# Side-chain choices in a minibinder for a RES domain-containing protein

The target is a RES domain-containing protein from Streptosporangiaceae.

Target sequence: MTRWLICSLTTGGPQMIPPREYTLVRFPFAAESYDPDKLHPAQQPDTGRTVTSSDPRAGLIWPRHDAWAHLAAMMVWQDIADLDAADRPTHVRHRFVRDPLNLVTGYDSTATSDHRPRPAGTGGTCRTKTWPIFVHPGTPLGYLVYHDAALPMRLESAEFKVSYTMEAA

Starting binder sequence: SEDEEENQEVIEEYKGNPELVKIYLQFAKSFKKNLLDAKAYGKSLAFLEEIRDSMIASFIKKVGPKNKKIIAMFEKAANRKVREVS

Computed backbone of the complex, before any changes:
């Protein structure tokens, strides 16, 4: 019997992203858009400790099976017109990461996309991507974003989704 | 304005270190704009405090944690700004 496991996360508002480092996007526990299989638990599967939505671990989706998964994400940045011209980014990037906590297979990032921001005054940069990846129980997944502005930038919203199927033997 | 007073205090305290003054003023301006934008969208006090904490962490990383006095000045001003906007 084929089962779908799905986790679909949406931010509850903007996040500040520091300059020139890949940052794990965080998602609220109280308002997940869809997580019936509890792949985004507040109680962390590796430690048993409960974390809040402000914890970096709020960015993690925890697959329950060995499976080929489809990952999807979207980032929406503030309009670069919000920054003085000298401070504006020339690049915004995003990628997926497997095992960012180095629990089993080790830190493994993939599917990096590098974009020029939209011109100032034309709206915030919005990009989506999808990427298949093999996943494992106990090996969490994350969504990383990056910018090269001189100051922290506001990530206005983001979405991160994981789906996979599994078969009964 | 209280923003101008806070900025002037840093300018006077750090008149021998224009790089730190520049970083402080850049961060203070960006922080105030982010607070006002968030307030205009009707975001909660808890969310304004989350933005504050992120900006303080980024400021500390930018200036280095050994610059304790300017970090404390930024934290004090940031807390006041959140109270003003909320």
């Amino acid at each position: 019997m084929t089962r779908w496991l799905i986790c679909s996360l949406t931010t509850g508002g903007p996040q500040m992203i520091p300059p020139r480092e890949y940052t794990l996007v965080r998602f609220p526990f109280a308002a997940e858009s869809y997580d019936p299989d509890k792949l985004h638990p507040a109680q962390q599967p590796d430690t048993g400790r409960t974390v809040t939505s402000s914890d970096p671990r709020a960015g993690l989706i925890w697959p329950r099976h060995d499976a080929w998964a489809h990952l999807a994400a979207m980032m929406v940045w503030q309009d670069i017109a919000d920054l003085d011209a000298a401070d504006r980014p020339t690049h915004v990037r995003h990628r997926f990461v497997r095992d960012p906590l180095n629990l089993v297979t080790g830190y493994d990032s993939t599917a990096t996309s590098d974009h020029r921001p939209r011109p100032a005054g034309t709206g915030g940069t919005c990009r989506t991507k999808t990427w298949p990846i093999f996943v494992h129980p106990g090996t969490p997944l994350g969504y990383l974003v990056y910018h090269d502005a001189a100051l922290p930038m506001r990530l206005e919203s983001a979405e991160f989704k994981v789906s996979y199927t599994m078969e009964a033997a | 304005s209280e923003d101008e007073e806070e900025n002037q205090e840093v300018i006077e305290e750090y008149k021998g270190n224009p790089e730190l003054v520049k970083i402080y003023l850049q961060f203070a301006k960006s922080f105030k704009k982010n607070l006002l934008d968030a307030k205009a969208y009707g975001k909660s006090l808890a969310f304004l405090e989350e933005i504050r904490d992120s900006m303080i962490a980024s400021f500390i990383k930018k200036v280095g944690p050994k610059n304790k006095k300017i970090i404390a000045m930024f934290e004090k001003a940031a807390n006041r700004k959140v109270r003003e906007v909320s």

Nothing here was measured in a lab: every structure and every effect on binding is a computed prediction.

## 1. F47I and S54M

Together, F47I and S54M are predicted to leave the binder holding the target less tightly. Both sit on helix 3, where F47 rests against target P14 and S54 against target M16. Isoleucine removes an aromatic face that suits a proline ring, while methionine needs much more room than serine. Either could hurt, but the variant has no reliable bound structure to tell us which. The starting design remains the parent sequence, on which the next variant is built.

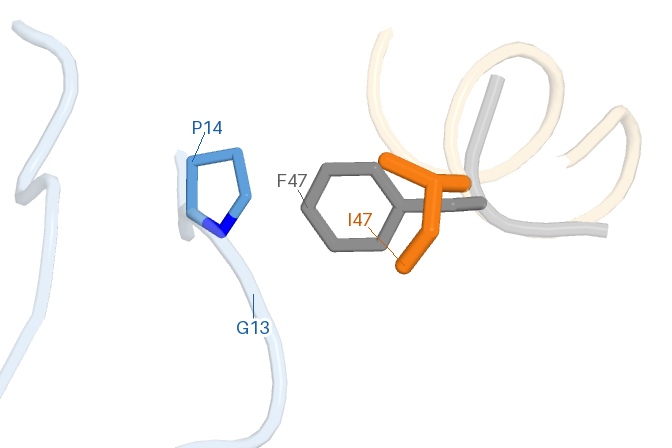
F47I beside target G13 and P14, with the old side chain in gray, the new one in orange and target residues in blue. Only one of the repeated predictions is pictured each time, with dashes for its possible hydrogen bonds; the description keeps to bonds found in a majority of the models.

## 2. F27Q and S54T

Once F27Q and S54T are made, the binder is expected to grip far more loosely than the parent sequence does. F27, on helix 2, lies against target L151 and P152, a nonpolar patch that polar glutamine probably suits poorly. Threonine adds a methyl group where S54 meets target M16. The new contacts are uncertain and the two effects cannot be separated. Neither mutation is kept.

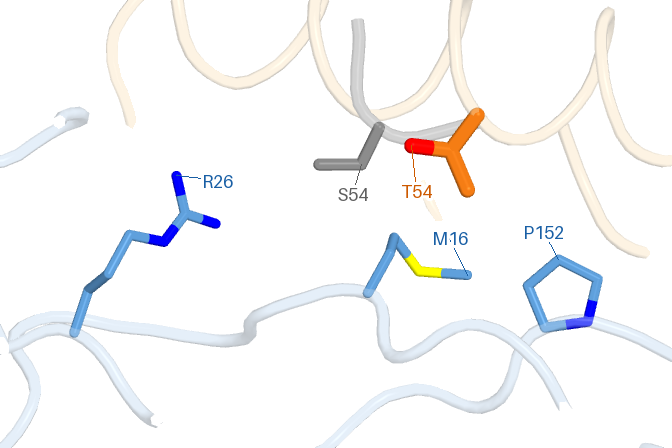
S54T with target M16, R26 and P152.

## 3. F27L and K33G

The predicted affinity of the variant with F27L and K33G is far lower than that of the parent sequence, and both are dropped. Leucine offers less surface than F27 for covering target L151 and P152. Glycine removes the side chain that forms a salt bridge with target D82, and may also destabilize helix 2. These are inferences from the parent's contacts, since the variant cannot be placed with confidence.

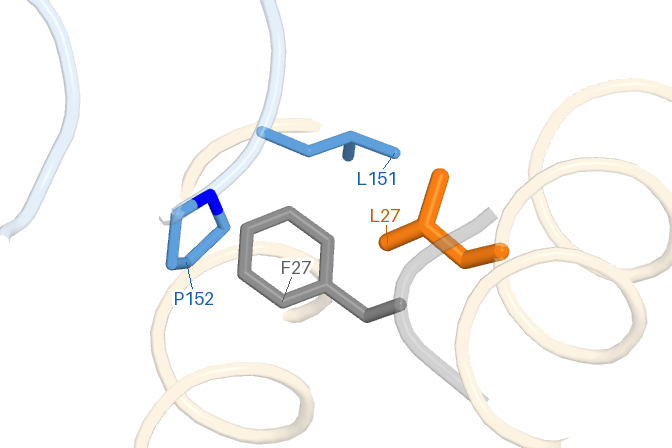
F27L with target L151 and P152.

## 4. D37S and E50V

D37S with E50V probably weakens binding, according to the model. In the parent sequence, D37 on helix 2 pairs with target R154, though it also lies near the like-charged target D82. E50 on helix 3 pairs with target R26. Losing these attractions plausibly outweighs any relief from repulsion, although the variant's binding position is unresolved. Both acidic residues stay.

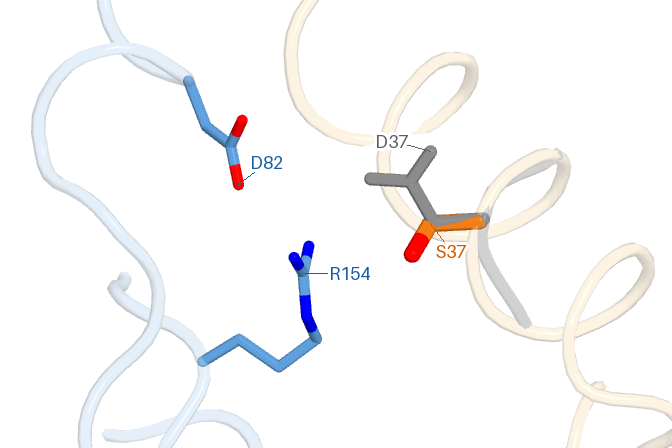
D37S with target D82 and R154, the variant overlaid on the parent's pose.

## 5. D37E

With D37E alone, the modelled grip is looser than that of the parent sequence. Glutamate keeps the charge but is one carbon longer. It loses the salt bridge to target R154 and presses against the negatively charged target D82. Binder K33 gains a hydrogen bond to that residue's backbone, apparently too little compensation. Where the charge lands seems to matter, and aspartate is retained.

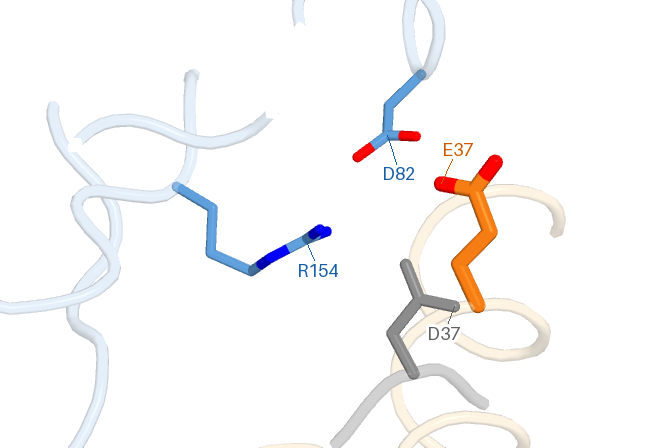
D37E with target D82 and R154.

## 6. K62R

The K62R variant's computed affinity is far higher than that of the parent sequence. On helix 3, K62 sits close to target R20, another positive charge. Arginine has the same awkward neighbor, but also donates a hydrogen bond to the backbone of target A150. Its longer reach and broad guanidinium group probably make that bond possible. This variant becomes the parent sequence.

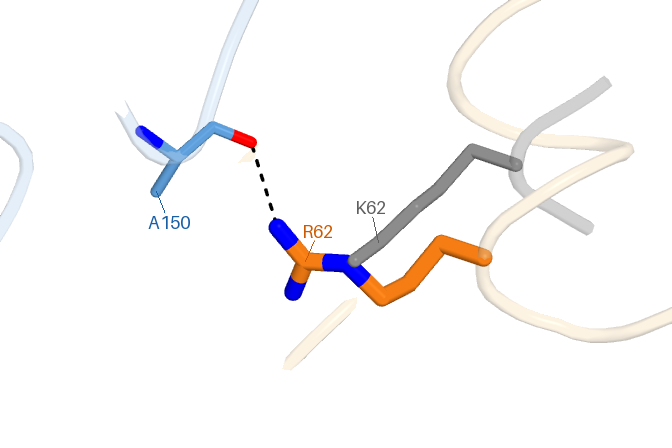
K62R with target A150.

## 7. N34S and S54M

N34S and S54M are predicted to leave the binder much less tightly bound. In the parent sequence, N34 on helix 2 only grazes target M16 and R154, while S54 nestles against target M16 and P152. Methionine may crowd that space, and the shorter serine at 34 may lose touch with the target. With no dependable structure for the complex, the cause stays open. Neither is carried forward.

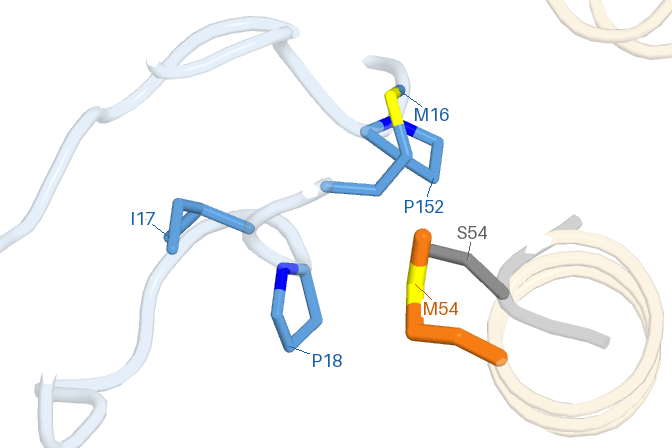
S54M with target M16, I17, P18 and P152.

## 8. S54N

Once S54N is made, the binder is expected to hold on far more loosely, so the parent sequence stands. Asparagine still touches target M16 but no longer meets target P152. Elsewhere, binder Q26, S30 and F47 lose their packing against target D87, L151 and Q15, respectively. A larger polar group in these nonpolar surroundings may shift how the whole binder sits.

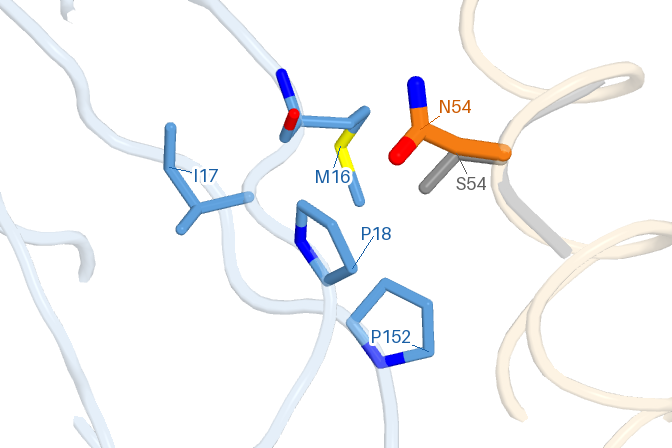
S54N with target M16, I17, P18 and P152.

## 9. S54V

Compared with the parent sequence, the S54V variant has a far higher predicted affinity. Valine keeps the contacts with target M16 and P152 and adds target P18, although binder E50 stops resting against target Q15.

A compact, nonpolar side chain seems to fit this cluster of methionine and prolines without burying a polar group. That reading agrees with the asparagine result, while methionine and threonine came with other mutations and cannot be judged alone. S54V joins K62R in the parent sequence.

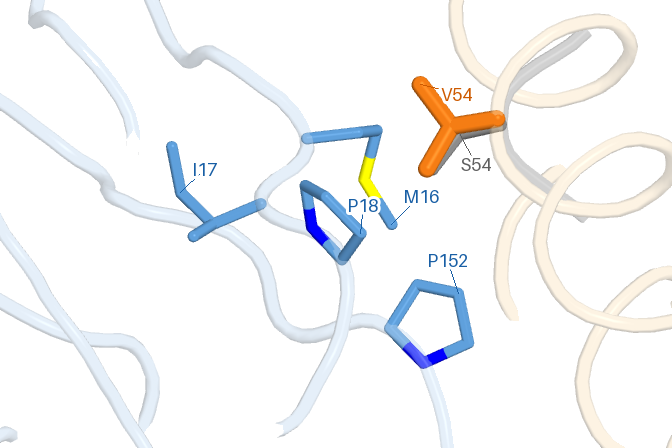
S54V with target M16, I17, P18 and P152.

## 10. N34D and S58D

In the model, N34D and S58D make binding much weaker, and both are set aside. The parent's N34 only brushes target M16 and R154, while S58 on helix 3 lies against target P152. Aspartate at 58 could be costly because a charged group must shed water to approach a nonpolar ring. The variant's placement is too uncertain to confirm this, and N34D may contribute too.

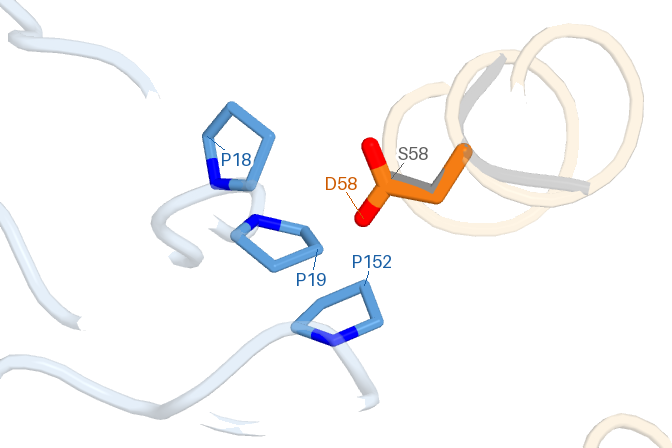
S58D with target P18, P19 and P152, the variant overlaid on the parent's pose.

## 11. K29Q and E50F

With K29Q and E50F in place, the predicted grip is far looser than that of the parent sequence. K29 on helix 2 forms a salt bridge with target D84. E50 pairs with target R26, and also touches target M16 and hydrogen bonds to its backbone. The mutations remove both charges, a plausible cause of the decline, though no trustworthy bound arrangement emerges. The parent sequence is unchanged.

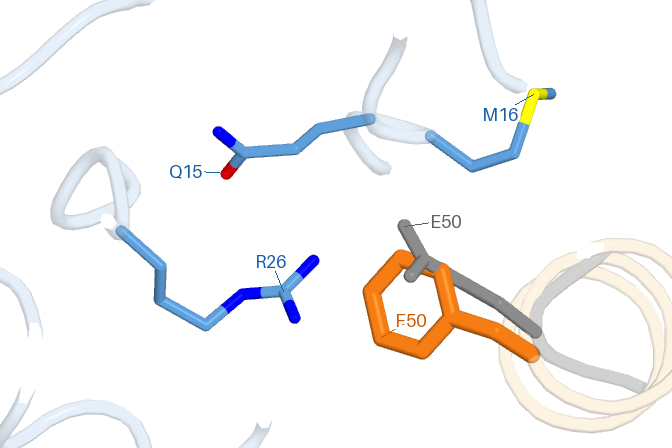
E50F with target Q15, M16 and R26, the variant overlaid on the parent's pose.

## 12. K43L

The K43L variant's modelled affinity is about the same as that of the parent sequence. Position 43 lies in the loop between helices 2 and 3, and both side chains lean on target P14. The hydrocarbon part of lysine presumably serves as well as leucine here, with the charge adding little. K43 stays.

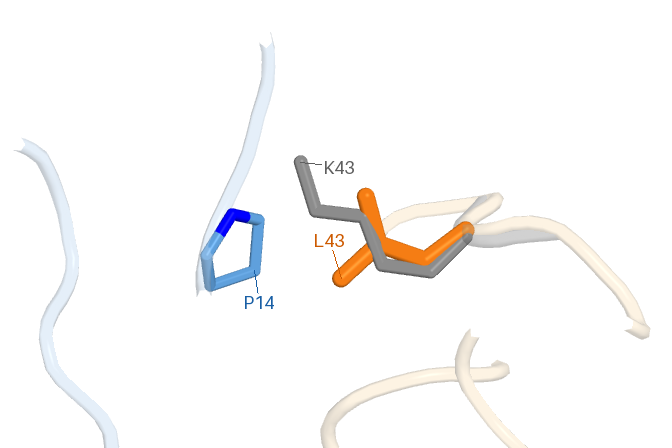
K43L with target P14.

## 13. Q26A and I51F

Q26A and I51F are predicted to loosen binding greatly, and neither is kept. On helix 2, alanine still meets target L151 but gives up Q26's hydrogen bond and packing with target D87. On helix 3, I51 touches target M16, and phenylalanine extends that contact to target P14 and Q15.

Other contacts shift as well. Binder F27 gains target P152, N34 settles against target M16, and D37 pairs with target R154. Meanwhile, binder S30 loses target L151, and F47 loses target Q15 and M16. The new ring may displace F47, or the missing hydrogen bond may matter more; this variant cannot separate the two.

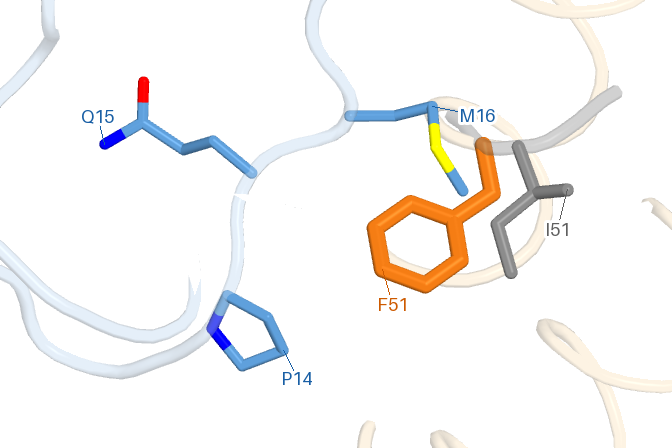
I51F with target P14, Q15 and M16.

## 14. E50F

Once E50F is made on its own, the binder is expected to grip far more loosely than the parent sequence does. Phenylalanine can replace neither the salt bridge to target R26 nor the hydrogen bond to the backbone of target M16, which likely explains the loss, although its own contacts are unresolved. E50F is thus enough for a large predicted drop, leaving the effect of K29Q in variant 11 unknown. E50 stays.

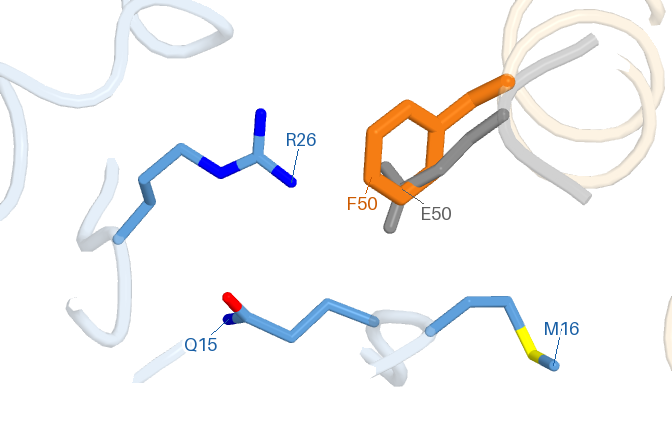
E50F with target Q15, M16 and R26.

## 15. Y41R and M55F

The variant with Y41R and M55F has a higher computed affinity than the parent sequence, and both mutations are kept. Y41 on helix 2 makes no consistent contact, whereas arginine forms a salt bridge with target E156 despite lying near the positive target R154. On helix 3, phenylalanine rests on target P152, as M55 does in the parent.

Binder D37 now pairs with target R154 and escapes the like charge of target D82, whose backbone gains a hydrogen bond from binder K33. Packing is lost between binder F47 and target R154, and between binder E50 and target M16. Better charge pairing and a ring against proline could both help, but neither mutation can take sole credit.

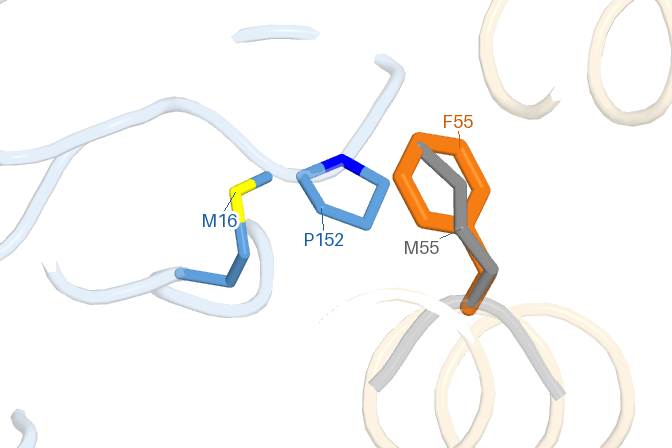
M55F with target M16 and P152.

## What this target wants from a binder

The best design is variant 15, carrying Y41R, S54V, M55F and K62R. It is predicted to bind far better than the start, and its interface is modelled with confidence.

Final binder sequence: SEDEEENQEVIEEYKGNPELVKIYLQFAKSFKKNLLDAKARGKSLAFLEEIRDVFIASFIKRVGPKNKKIIAMFEKAANRKVREVS

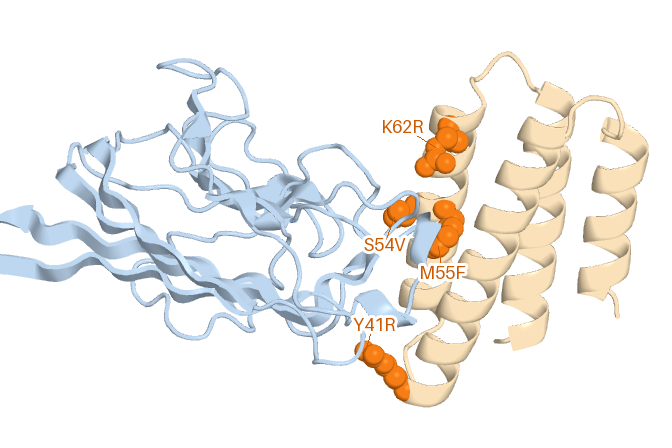
The final complex, with the target in pale blue, the binder in pale orange and side chains that differ from the start as orange spheres.

The predictions favor a nonpolar center on helices 2 and 3, with binder F27, F47, I51, V54 and F55 covering target P14, M16, P18, L151 and P152. The clearest individual gains come from a compact hydrophobic valine at 54 and an arginine at 62 that reaches the backbone of target A150.

Around that center, they favor matched charges: aspartate at 37 for target R154 and glutamate at 50 for target R26. Less directly, they support arginine at 41 for target E156, lysines at 29 and 33 for target D84 and D82, and glutamine at 26 for target D87. Loop position 43 accepts lysine or leucine.

The predictions argue most directly against asparagine at 54, phenylalanine at 50 and the longer glutamate at 37. Replacing the rings at 27 or 47, adding bulk at 51, or putting glycine at 33, methionine at 54 or aspartate at 58 also looks risky, though that evidence comes only from paired mutations.